Side-chain changes in a minibinder against White clover mosaic virus TGBp1

The starting design is a 94-residue helical minibinder that finds no well-defined resting place on its target, the C-terminal helicase domain of the movement and silencing protein TGBp1 from White clover mosaic virus. Every structure here is a computer model, and every effect on binding is predicted from those models rather than measured.

Target sequence: EITYRFGPNTCNLLNQAFQSNITSLVTQDNISFGSPYLVDPVGTILAFQPDTYLILCLHQAPFFKVSEVIGYQWPTVTLYLACKISEIPEEERHLLFIGLTRHTESLLILGPDAFDSSP

Starting binder sequence: SMAIAKKSYTNAREVIRLIIKALKSGRVNYPKSVKRYARDAIARVIKYAKTGDEKYFKEAKELARKARDLLEKSKEDKELTERIIKLLEEVINQ

Each mutant is made from, and compared with, the best design so far, called the baseline. Mutations are always in the binder, and helix 1 and helix 2 are the binder's helices.

Mutant 1. Y9L exchanges a tyrosine on helix 1 for leucine. With the starting pose uncertain, Y9 has no contacts that can be assigned. The mutant is predicted to bind worse, and the starting design remains the baseline. Its placement is also uncertain, so there are no contacts to explain the difference.

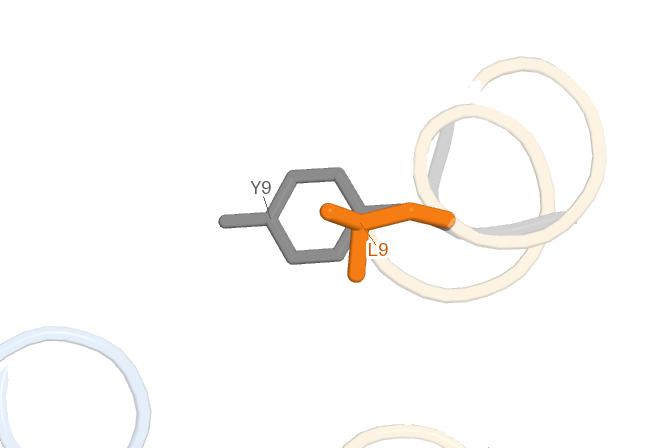
Y9L, with the old binder laid onto the new pose, the old side chain gray and the new one orange; target residues, blue in close-ups, are too distant to be drawn here. Throughout, dashed lines are the polar contacts of just the one model drawn; a bond that most other predictions lack is treated as absent in the text.

Mutant 2. I16L replaces an isoleucine on helix 1, likewise without assignable contacts, with its isomer leucine. The modelled interaction gets much stronger, and I16L is carried forward as the new baseline. The binder now takes a definite pose, with L16 lying against Y37 and L38 of a target loop. Leucine branches farther from the backbone than isoleucine and is more comfortable in a helix, and either property may help it meet these nonpolar side chains.

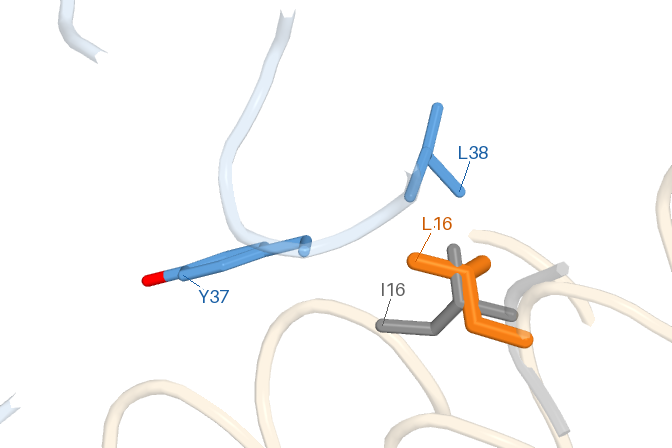
I16L beside target residues Y37 and L38.

Mutant 3. R13Y puts tyrosine in place of an arginine on helix 1. In the baseline, R13 donates hydrogen bonds to the target backbone at P36, Y37 and V39, lies against target Y37 and H59, and forms a salt bridge with target D40. The predicted effect is strongly negative. The binder can no longer be placed reliably. Tyrosine has neither the positive charge nor the fan of hydrogen-bond donors, so it probably cannot hold the loop as arginine does.

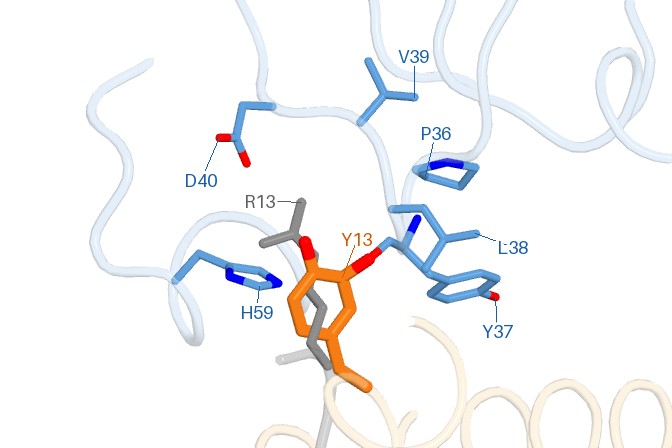
R13Y with the target stretch from P36 to D40 and target H59.

Mutant 4. Y9I changes a tyrosine that, in the present pose, rests against L58 and H59 on a target helix and hydrogen-bonds to H59. This mutant underperforms in silico by a wide margin. No dependable pose remains. A plausible reading is that isoleucine, shorter and without a hydroxyl, supplies neither the reach of the ring nor its polar link to the histidine.

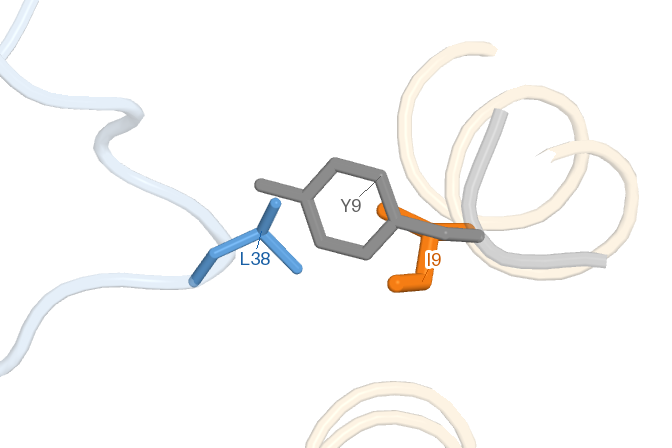
Y9I with target L38, the old binder superimposed on the new pose.

Mutant 5. T10K/I20V makes two mutations on helix 1. T10 only grazes target L58 and Q60, while I20 sits against target L38. Predicted binding is essentially unchanged, and the pair is not kept. K10 has no consistent partner, and V20 still meets L38. Elsewhere, binder R39 gains a hydrogen bond to target S118, while binder M2 and I46 part from target C57 and I55, respectively. The result cannot tell two neutral mutations from two that cancel.

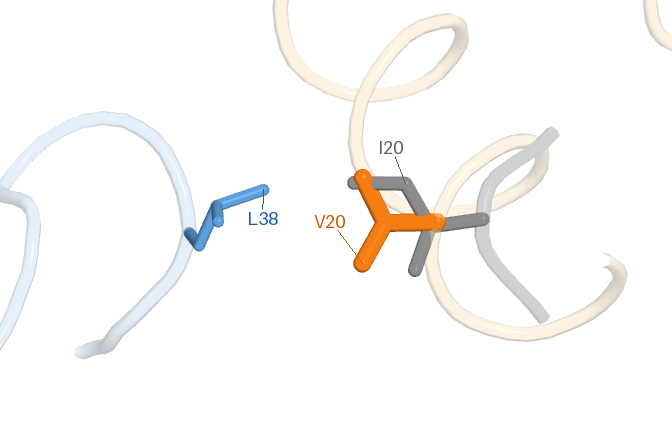
The I20V mutation of this pair, next to target L38.

Mutant 6. R13V puts a small, branched hydrocarbon where arginine bonds to the target loop's backbone and pairs with target D40. The mutation is predicted to destabilize the complex severely. As with tyrosine, the pose becomes uncertain. Since a large and a small replacement fare alike, the missing polar network is a likelier cause than size alone.

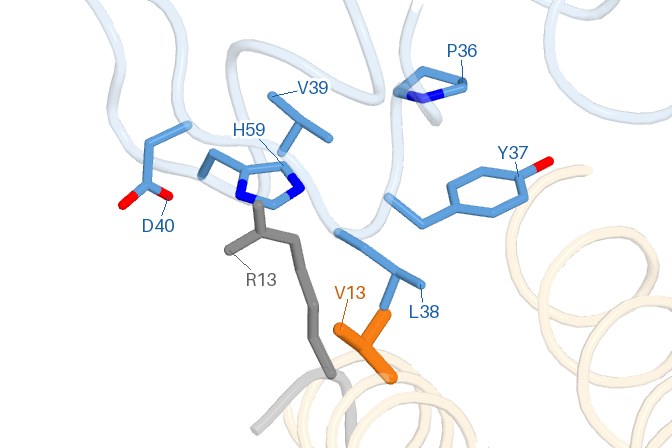
R13V among target residues P36, Y37, L38, V39, D40 and H59.

Mutant 7. A43F adds an aromatic ring on helix 2, where alanine just brushes target Y37. The modelled interaction stays about as strong, so the baseline stands. F43 contacts target Y37 and P119; binder L16 and R39 also reach P119, and binder I46 reaches target L58. In exchange, binder R39 and I42 leave Y37, and binder R13 loses its bond to the target backbone at P36. The ring seems to redistribute contacts with no net benefit.

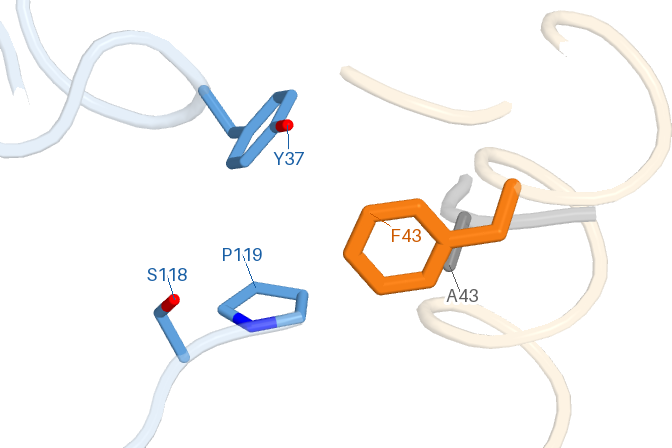
A43F with target Y37, S118 and P119.

Mutant 8. I42W installs the bulkiest side chain at a helix 2 position where isoleucine leans on target Y37. The mutant is predicted to bind far worse. W42 still touches Y37, and binder R13, R36 and R39 make new contacts with target H59, P119 and S118, respectively. However, binder M2 and K6 lose target C57, and K6 also loses target Q60. The extra bulk may tilt the binder and lift the start of helix 1 away.

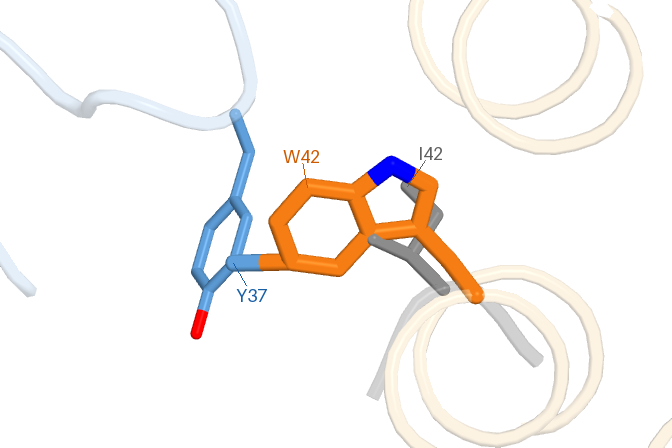
I42W next to target Y37.

Mutant 9. T10K/A43E places a charge on each helix, at positions of only glancing contact: T10 with target L58 and Q60, and A43 with target Y37. The predicted effect is positive, and both mutations join I16L in the baseline. E43 now lies along Y37, while K10 finds no lasting partner on the target. Glutamate may cover the ring better than alanine without displacing neighbours as phenylalanine does, and lysine generally favors a helix more than threonine. Neither mutation is tested alone, so the credit belongs to the pair.

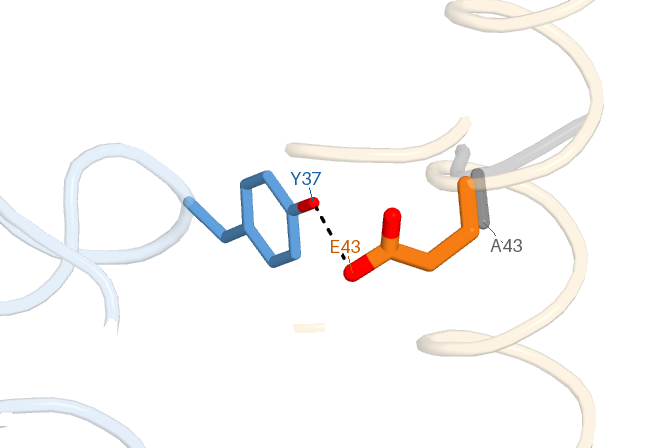
The A43E mutation of this pair, beside target Y37.

Mutant 10. I46L/K50E alters successive turns of helix 2. I46 contacts target Y37, and K50 forms a salt bridge with target D51 while resting on target L54. The modelled interaction gets much weaker. L46 keeps Y37 and touches target I55, but E50 brings a negative charge close to D51. Binder M2 and K6 lose contacts around target C57, as binder K24 and K35 gain them at the target's C-terminus. Turning attraction into repulsion is a likely cause, though the share due to I46L cannot be separated.

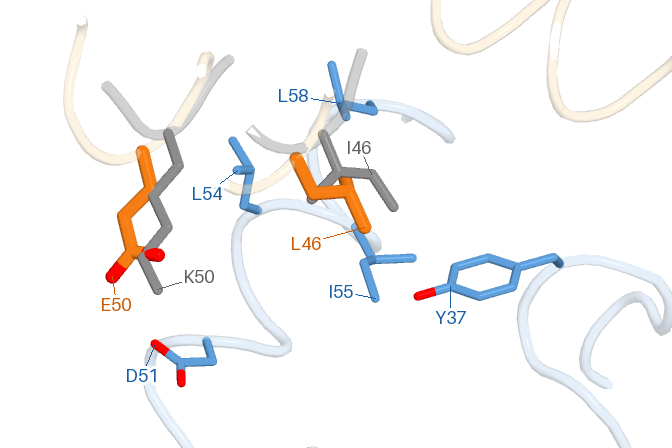
I46L/K50E with target Y37, D51, L54, I55 and L58.

Mutant 11. R17L replaces the arginine one turn beyond R13. R17 lies against target L38, hydrogen-bonds to its backbone and makes a salt bridge with target D40. In silico, the mutant underperforms badly. L17 retains only the nonpolar contact with L38, and binder R13 trades its backbone bonds at target P36 and V39 for one at L38. R17 therefore seems to contribute both its own polar bonds and some help in keeping R13 in register.

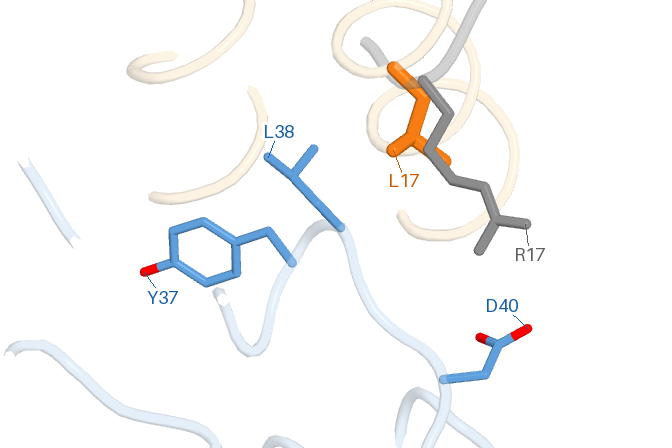
R17L with target Y37, L38 and D40.

Mutant 12. R13L substitutes leucine for the arginine that engages the target's loop backbone, D40, Y37 and H59. The mutant is predicted to bind worse. A pose survives, with L13 touching only Y37. Binder R17 moves its backbone bond from target L38 to Y37, and binder L16 and M2 lose target L38 and C57, respectively. Nonpolar contact apparently replaces only part of what arginine offers. The penalty is milder than for tyrosine or valine, but the baseline has also changed since those mutants.

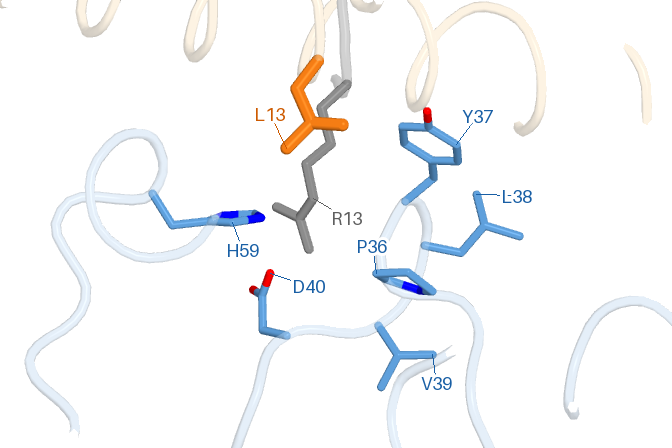
R13L alongside target P36 through D40 and H59.

Mutant 13. I46F enlarges the helix 2 isoleucine that touches target Y37. The predicted effect is large and negative. F46 meets L54 and I55 on the target helix instead of Y37. Binder M2 picks up target L54 and binder Y9 picks up Y37, but binder R13 loses its backbone bonds to target P36 and V39, and binder K6 loses target Q60. Accommodating the ring probably shifts the binder at the expense of its hold on the loop.

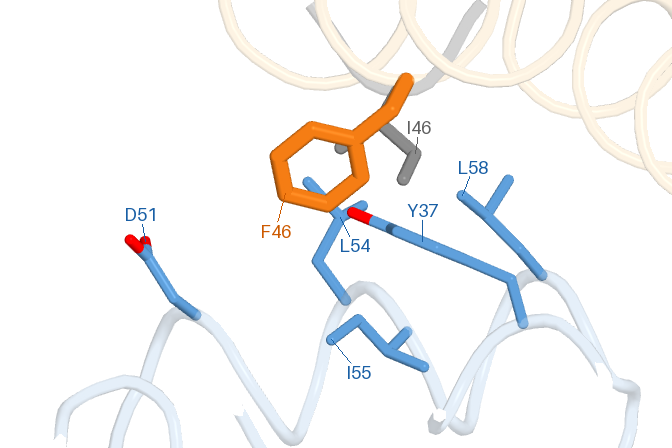
I46F with target Y37 and the helical residues D51, L54, I55 and L58.

Mutant 14. R39A trims to a methyl group a helix 2 arginine that lies across target Y37. This is predicted to destabilize the complex greatly. A39 makes no persistent contact, binder R13 and R17 lose backbone bonds to target P36 and L38, respectively, and binder M2 leaves target C57. R39 has no salt bridge to the target in the baseline, so its value may lie in a side chain large enough to flank Y37 and steady the pose.

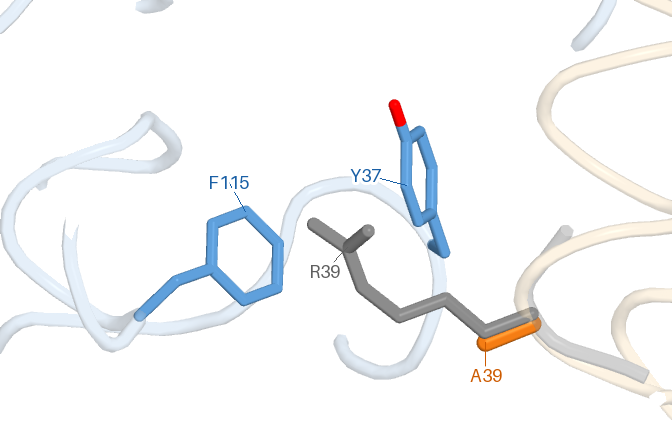
R39A with target Y37 and F115.

Mutant 15. I20V, now made on its own, removes one carbon from the isoleucine that meets target L38. The mutant outperforms the baseline in silico, and V20 is carried forward with K10, L16 and E43. Valine keeps the L38 contact, and the only other change is that binder M2 loses target C57, so the contacts do not explain the gain. In mutant 5, I20V belongs to a neutral pair on a different baseline, a reminder that a combined result does not settle the worth of its parts.

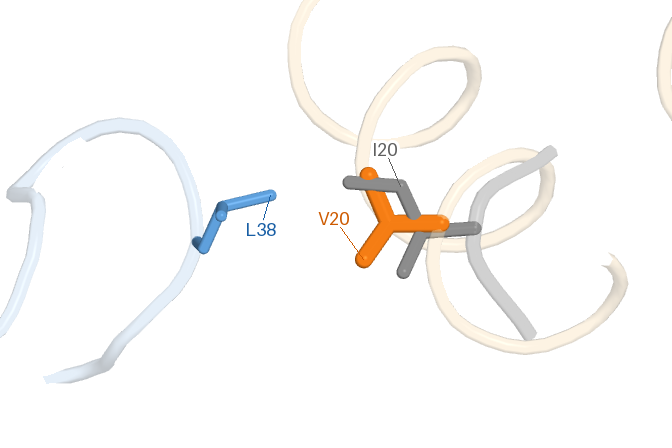
I20V beside target L38.

Mutant 16. Y9Q puts glutamine in place of the tyrosine that covers target L58 and H59 and hydrogen-bonds to the latter. The modelled interaction weakens sharply. The binder again lacks a trustworthy placement. Glutamine can form hydrogen bonds, and leucine and isoleucine offer nonpolar surface, yet all three fall short, which suggests that this site favors tyrosine's combination of a rigid ring and a polar tip.

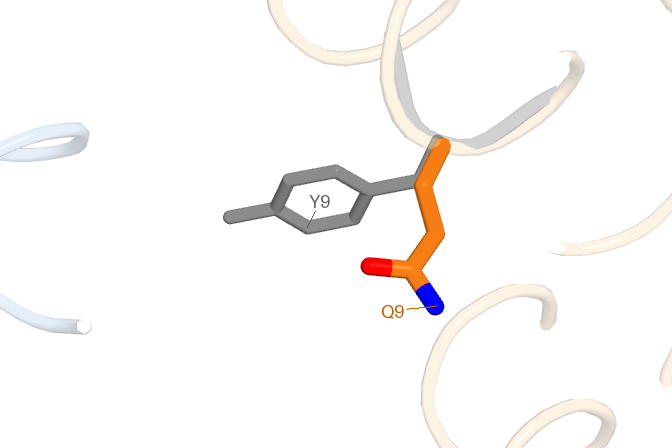
Y9Q, with the old binder overlaid on the new pose and no target residue near enough to draw.

Mutant 17. R13I/R39Y replaces two arginines. R13 holds the target's loop backbone and D40 and touches Y37 and H59, while R39 now rests against target Y37 and F115. The predicted effect is about neutral, and the baseline is retained. I13 contacts Y37 alone, and Y39 contacts target Y37 and P119. Binder R17 gains a bond to the Y37 backbone and binder K35 reaches P119, while binder Y9 loses its hydrogen bond to H59 and binder K6 and L16 lose target Q60 and F115, respectively. Because every single replacement of R13 is unfavorable, Y39 may be compensating, but neither mutation is tested alone and the baseline now includes V20.

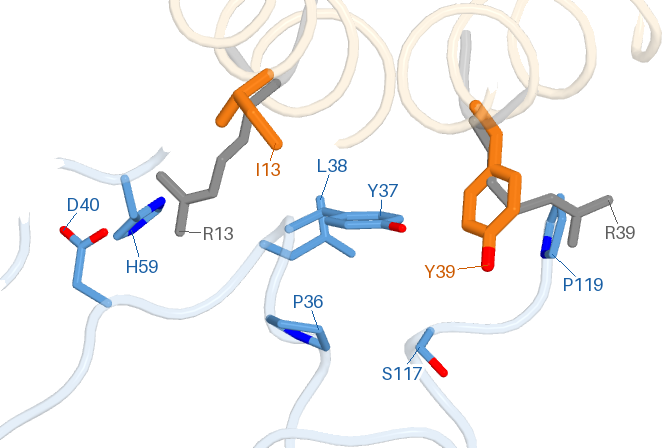
R13I/R39Y with target P36, Y37, L38, D40, H59, S117 and P119.

The best design of the series is mutant 15, which differs from the start by T10K/I16L/I20V/A43E. It is predicted to bind far better than the starting design, and its interface is modelled with moderate confidence.

Final binder sequence: SMAIAKKSYKNAREVLRLIVKALKSGRVNYPKSVKRYARDAIERVIKYAKTGDEKYFKEAKELARKARDLLEKSKEDKELTERIIKLLEEVINQ

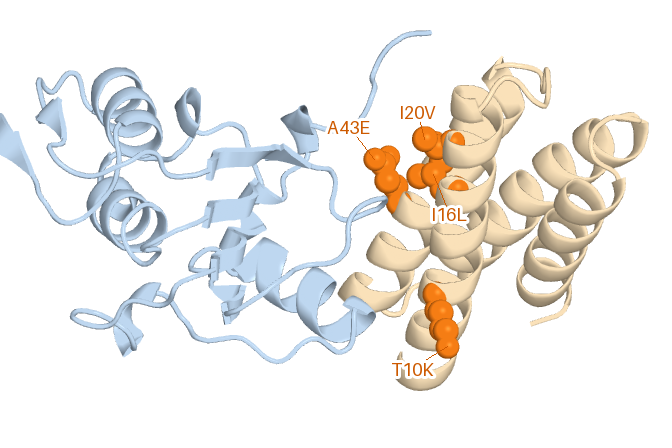
The whole final complex, with the target pale blue, the binder pale orange and the side chains of T10K/I16L/I20V/A43E as orange spheres.

The predictions favor a binder that surrounds the target's Y37 and L38 with well-fitted side chains. On helix 1, this means leucine at 16, where the largest predicted gain arises, and valine at 20. On helix 2, it means a large side chain such as arginine at 39 and isoleucines at 42 and 46. Glutamate at 43 also meets Y37 and is favored in combination with lysine at 10.

Polar contacts frame this core. Binder arginines at 13 and 17 suit the loop's backbone and the negative charge of target D40, although R13I/R39Y offers a comparable arrangement without R13. Along the target helix, the models prefer tyrosine at 9 against L58 and H59, and probably a positive charge at 50 opposite D51. Binder K6 and A49 also touch this helix, and binder K35 pairs with target D116, but no mutant tests them.

The predictions argue against bulky aromatics at 42 or 46, aliphatic residues or glutamine at 9, alanine at 39, and replacing either R13 or R17 alone with an uncharged residue. A negative charge facing target D51 is probably best avoided too. New contacts at the target's C-terminus are no sign of progress in themselves: in these models they come with losses elsewhere, and with predicted binding that is unchanged or weaker.